# Nanobody swaps against MreB from Halomonadaceae

Target, the rod shape-determining protein MreB (possibly one domain of it): MLTLLQDDVMIDVRVAAEGRDDECEAIVRPATDRQRHDLGRAAVGQAWMAWTPTGSELRTIKFMPPKPLRDRDSRELLKSYRFALRVAETYEVTTLALPLPEQAGLSRPEEVLEGELIHTLLGECGALRHLRHLRLHASGEQEAVRYADRLADHQRRHGQSA

Starting binder, a 123-residue nanobody: QVQLVESGGGLVQAGGSLRLSCAASGAISILNVMTWFRQAPGKEREFVAAVDLNDGGTTYLPSVKGRFTISRDNAKNTVYLQMSSLKPEDTAVYYCGGSTIPGAVFAEQYDYWGQGTQVTVSS

Modelled complex:
Amino acid sequence: MLTLLQDDVMIDVRVAAEGRDDECEAIVRPATDRQRHDLGRAAVGQAWMAWTPTGSELRTIKFMPPKPLRDRDSRELLKSYRFALRVAETYEVTTLALPLPEQAGLSRPEEVLEGELIHTLLGECGALRHLRHLRLHASGEQEAVRYADRLADHQRRHGQSA
Amino acid sequence: QVQLVESGGGLVQAGGSLRLSCAASGAISILNVMTWFRQAPGKEREFVAAVDLNDGGTTYLPSVKGRFTISRDNAKNTVYLQMSSLKPEDTAVYYCGGSTIPGAVFAEQYDYWGQGTQVTVSS
Repeated sequence: MLTLLQDDVMIDVRVAAEGRDDECEAIVRPATDRQRHDLGRAAVGQAWMAWTPTGSELRTIKFMPPKPLRDRDSRELLKSYRFALRVAETYEVTTLALPLPEQAGLSRPEEVLEGELIHTLLGECGALRHLRHLRLHASGEQEAVRYADRLADHQRRHGQSA
Repeated sequence: QVQLVESGGGLVQAGGSLRLSCAASGAISILNVMTWFRQAPGKEREFVAAVDLNDGGTTYLPSVKGRFTISRDNAKNTVYLQMSSLKPEDTAVYYCGGSTIPGAVFAEQYDYWGQGTQVTVSS
């Protein structure tokens, strides 16, 4: 299990279905198929704070990555993740659970796009004044290992420069 | 096709109160949320408070929560921002925004804007 520190943000990867009840202050969830239908293609790439009736305590950020995920949609995928982090910053969230693409219901991205996603997330950390822990939720062990390996590669390349 | 008109801005002493109004007209049934943003000199527009036009749910920027209250008068299609315990750092142009995207918090998610109303809080 890897924990990376990037710009004062601790980042780790966990399998979402593992019975771990560790609660983040907020969670990112993909838009439902109904929401995608109602909001249309103009909302692809966006993120927003979900509004719930009185009595809801879980802070939920919705985002709308492209679905299905196609090669030409890589910008919108990265934008949706970037905007999810910016929504969290706007609401001064300190601990955030963020689904990796397969956990968010997408097909596995191309290998180069998986790398671009990690670089995008790490690149945003310098702008996050409030976030201290970013938990990446994986759909299963295979997704978890792929992204944990990318975080470890980043740490080796940047954490050992001196 | 949607028109938003803000009013109620002005100069107020620190610790004072002010109520902003945003009157909506036109094809307002397409809106899911109305929101107050503010822009201080040299800064980007900042989300302040939103009201969901379907269920009335409200969301606040944490730094204003407890001091500001957003509300809606459905009969007048008007949204209000009641500001209390005002501080010099609340000084900004306040903008009313309308969006078809529920829970939108970024300015680029808003297609409809008022012209803004100045709020100045003196110490």

The site on the target comprised helical residues L39, A43, F83, R86, V87, T90 and Y91, a strand from Q46 to M49, and loop residues W51 and E92. Numbering was sequential along each chain, with no antibody scheme.

All structures and binding outcomes here were computed, not measured. Each mutant was built on and compared with the baseline, the best design up to that point. The first baseline was the starting nanobody, which had no reliably modelled position on the target.

## The three CDR loops

The model output for V33Y/D55S was impaired binding. The swaps added an aromatic ring to CDR1 and removed a negative charge from CDR2. The mutant had no dependable pose either, so contacts could not explain the drop.

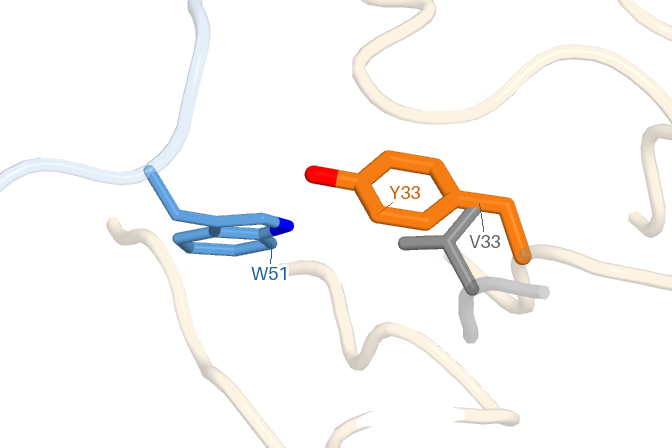
Binder swap V33Y with target W51, showing the old side chain in gray, the new one in orange and the target in blue. These views use one predicted model apiece and draw its polar contacts as dashes; some don't hold up in repeat predictions, and the text doesn't count them.

Relative to the baseline, D52E/G103V left the predicted association about the same. It lengthened a CDR2 acid and put a branched side chain on a CDR3 glycine. Placement stayed uncertain, and the swaps were not kept.

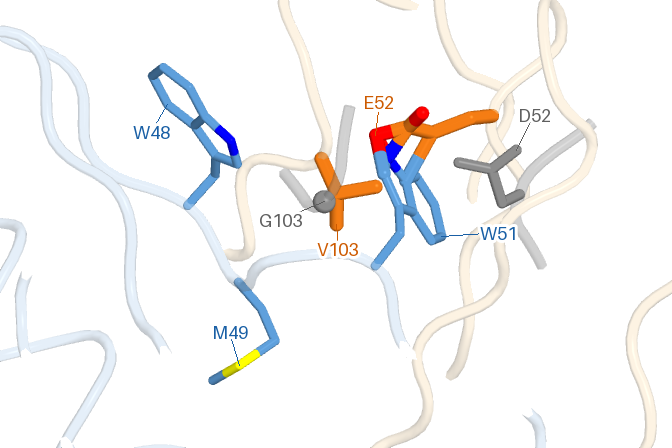
D52E/G103V with target W48, M49 and W51.

With I101T/A104R on the binder, predicted binding went down. Both swaps made CDR3 more polar, but there was no trustworthy pose to show whether that mattered.

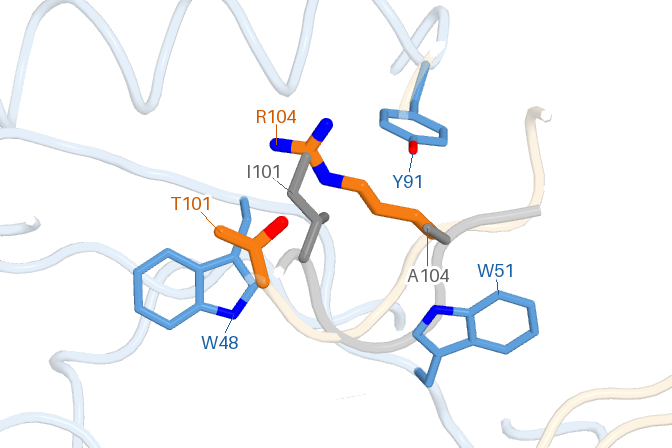
I101T/A104R with target W48, W51 and Y91, the old binder overlaid on the new pose.

The modelled grip of P102V/V105P loosened. Moving the proline three places along CDR3 probably changed the shapes open to the loop, though the binding mode remained unresolved.

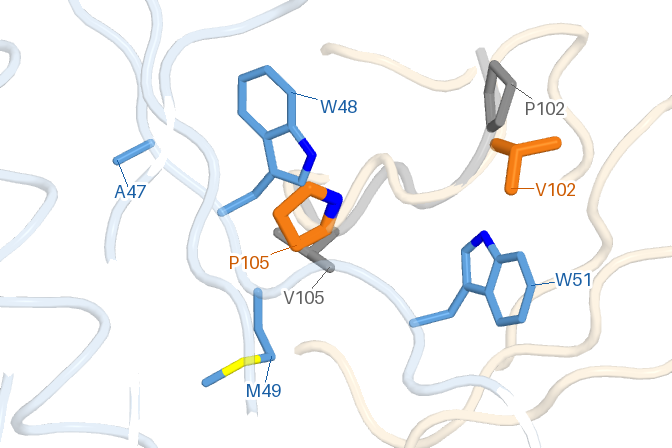
P102V/V105P with target A47, W48, M49 and W51, the old binder overlaid on the new pose.

For G103S/V105L, the interface was predicted to bind worse. Both CDR3 residues grew slightly, and again no contacts could be assigned.

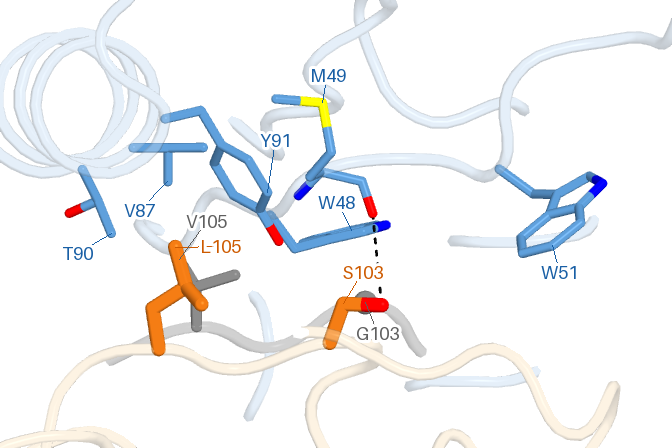
G103S/V105L with target M49, W51, V87 and Y91.

In G57L/G103I, computed recognition of the target was poorer than in the baseline. Bulky hydrophobic residues replaced flexible glycines in CDR2 and CDR3 without settling the pose.

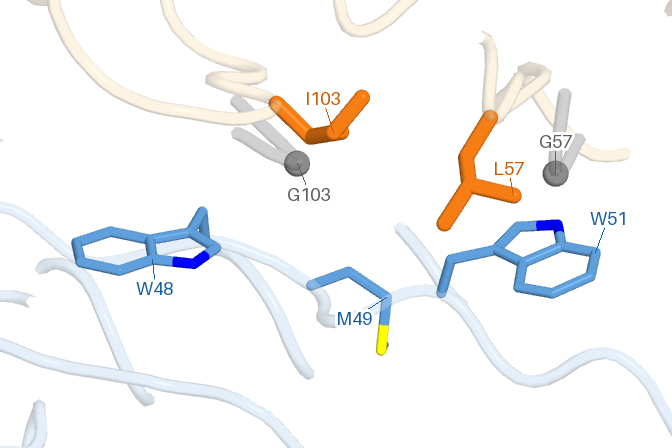
G57L/G103I with target W48, M49 and W51.

The prediction for V33S/T59E was impaired binding. A small polar residue in CDR1 and an extra acid in CDR2 left the docking as uncertain as before.

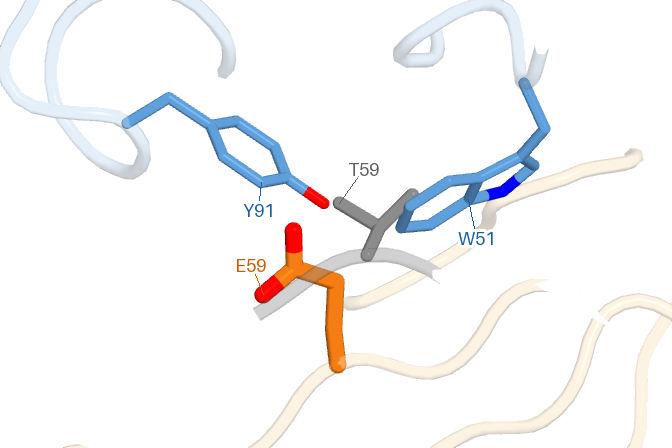
T59E with target W51 and Y91.

Against the baseline, A104W/V105W weakened the modelled association. Two large rings in CDR3 offered more hydrophobic surface but produced no credible pose. The starting sequence remained the baseline.

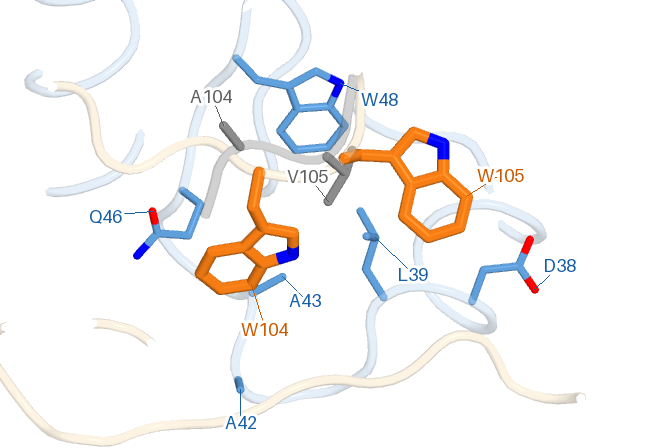
A104W/V105W with target L39, A43, Q46 and W48, the old binder overlaid on the new pose.

## CDR2 and the neighbouring loops

With T59S on the binder, predicted binding went up. A confident pose appeared, in which CDR2 residue S59 lay against target W51 and Y91. Serine keeps threonine's hydroxyl but lacks its methyl group, so the smaller side chain may have fitted more easily beside these rings. This mutant became the baseline.

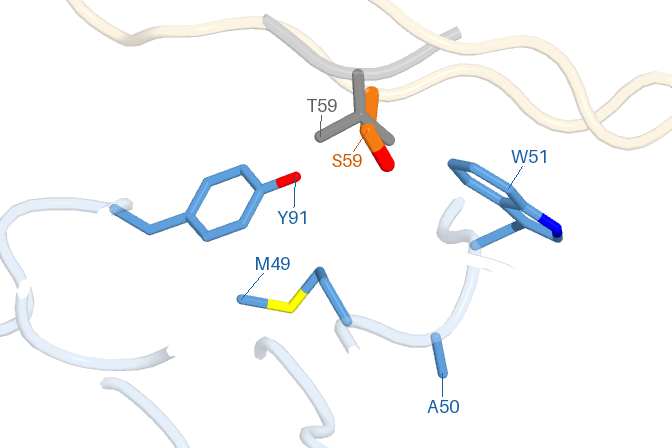
T59S with target M49, A50, W51 and Y91.

The predicted grip of N32D/S59R loosened sharply, and the pose became unreliable again. In the baseline, binder N32 had only grazed target L39, while S59 met W51 and Y91. A long, charged arginine may have crowded those rings, in keeping with the earlier drop when glutamate was there. Both had come with a second swap, however, so neither could be blamed alone.

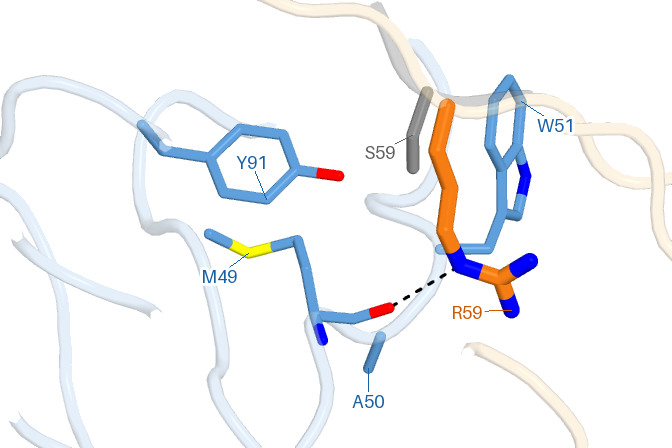
S59R with target M49, A50, W51 and Y91.

For D52N/S99G, the interface was predicted to bind far better. Binder D52 had both hydrogen-bonded to and packed against target W51, whereas N52 kept only the packing. Position 99 in CDR3 made no lasting target contact before or after.

Elsewhere, binder P102 left target L39 for W51, V105 gained packing against V87, and E108 formed a salt bridge with K79, while S59 lost Y91. A neutral amide may have suited the tryptophan's surroundings, or glycine may have let CDR3 reseat itself. The two swaps were not tested separately, and both entered the baseline.

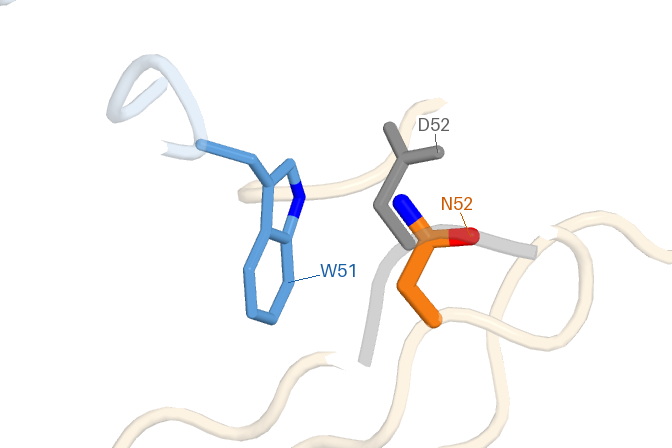
D52N with target W51.

## CDR3 along the strand and helices

In P102M/F106Y, modelled recognition was far poorer than in the baseline. Binder P102 had rested on target W51, but methionine only brushed W48 and M49. Binder N52 also lost W51. At position 106, phenylalanine had packed against target F83, R86 and V87. Tyrosine kept the first two and added a hydrogen bond to R86, but lost V87. The new bond apparently could not make up for the lost packing.

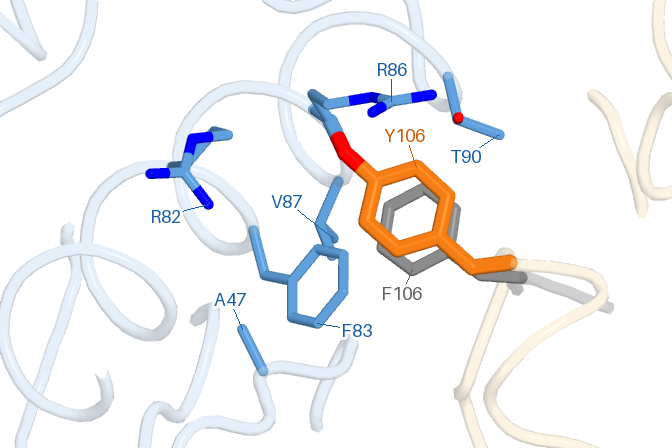
F106Y with target F83, R86, V87 and T90.

The model output for I101A/P102L was severely impaired binding, with no reliable pose left. Binder I101 had lain against target Q46 and W48, and P102 against W51. Alanine removed most of one hydrophobic side chain and leucine removed the proline's backbone constraint. Either could have unseated the loop.

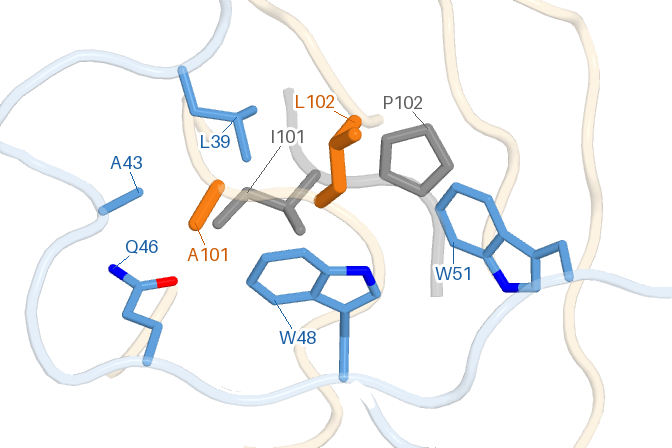
I101A/P102L with target A43, Q46, W48 and W51.

Relative to the baseline, T100P/F106M strengthened the predicted association. Binder position 100 only skimmed target L39 as either residue. M106 kept the phenylalanine's packing against target F83 and R86 but gave up V87. Binder Q109 gained contact with F83, and the salt bridge from E108 to target K79 disappeared.

Proline may have stiffened CDR3 in a useful shape, or flexible methionine may have fitted the helix better. Since this mutant also lost V87, that loss was unlikely to explain the drop with P102M/F106Y by itself. Both swaps were carried forward.

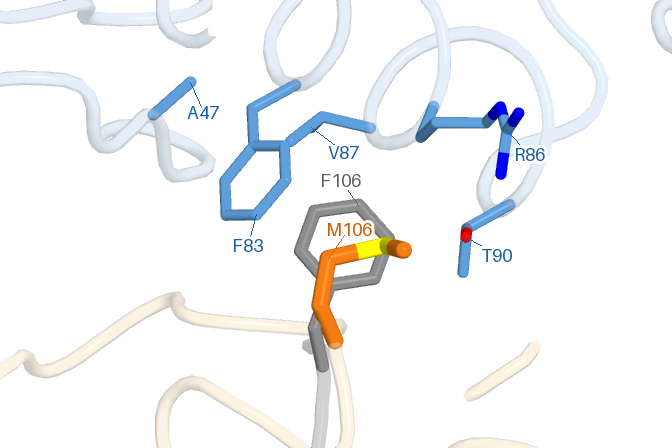
F106M with target F83, R86, V87 and T90.

With P102G on the binder, computed binding went down. The proline had packed against target W51 and hydrogen-bonded to it through the backbone. Glycine made only glancing contact with W48, M49 and W51, and binder I101 lost target A43. This single swap suggested that proline supplied both a surface for the tryptophan and a loop shape that positioned its neighbour. That reading also fitted the drops with valine, methionine and leucine here.

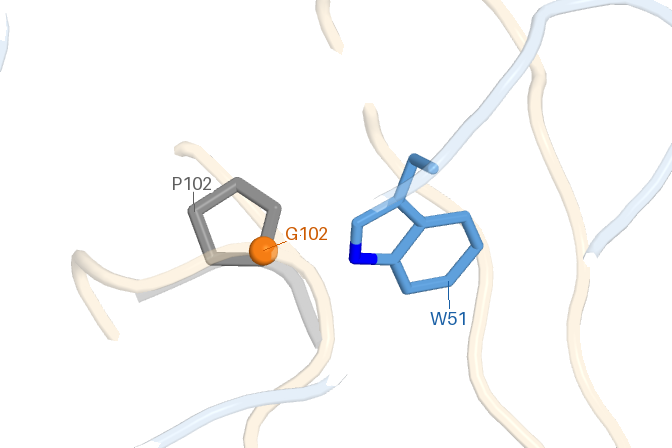
P102G with target W51.

The modelled grip of V105I/E108A loosened greatly. Binder I105 touched the same target residues as valine had: V87, T90 and Y91. Alanine at 108 lost the glutamate's packing against target F83, and binder Q109 lost F83 too. The lost contacts pointed to E108A, although a poorer fit of the larger isoleucine could not be excluded. The baseline stayed as it was.

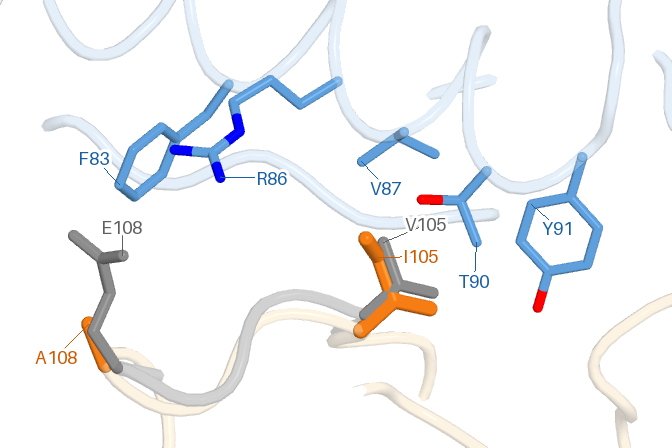
V105I/E108A with target F83, R86, V87, T90 and Y91.

## The whole interface

The best design carried D52N/T59S/S99G/T100P/F106M. It had a confident modelled interface and was predicted to bind far better than the start.

Final sequence: QVQLVESGGGLVQAGGSLRLSCAASGAISILNVMTWFRQAPGKEREFVAAVNLNDGGTSYLPSVKGRFTISRDNAKNTVYLQMSSLKPEDTAVYYCGGGPIPGAVMAEQYDYWGQGTQVTVSS

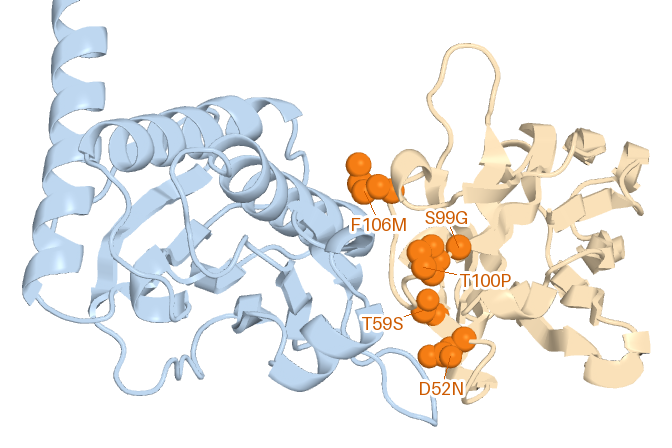
The final complex, with the target in pale blue, the binder in pale orange and side chains that differ from the start as orange spheres.

The predictions favored compact, uncharged residues around target W51, where binder A50, N52, S59 and P102 all packed. Serine at 59 and proline at 102 had the most direct support, each from a single swap.

Along the target's strand, the favored design used a hydrophobic I101 against A43, Q46 and W48. Binder G103 made a backbone-to-backbone hydrogen bond with target M49, and Q109 hydrogen-bonded to Q46 and the backbone of A47.

On the helical face, the models favored valine at binder 105 against target V87, T90 and Y91, and methionine at 106, introduced with P100, against F83 and R86. The long side chains of binder E108 and Q109 also covered F83. The framework contributed F47 against target T90, and P62 against Y91 and E92.

The predictions argued against replacing P102 and, less directly because those swaps came in pairs, against long charged residues at 59, shortening I101 or E108, and enlarging V105. Overall they favored close packing on the target's aromatic rings over any one polar contact: a hydrogen bond and a salt bridge were each lost in mutants that improved.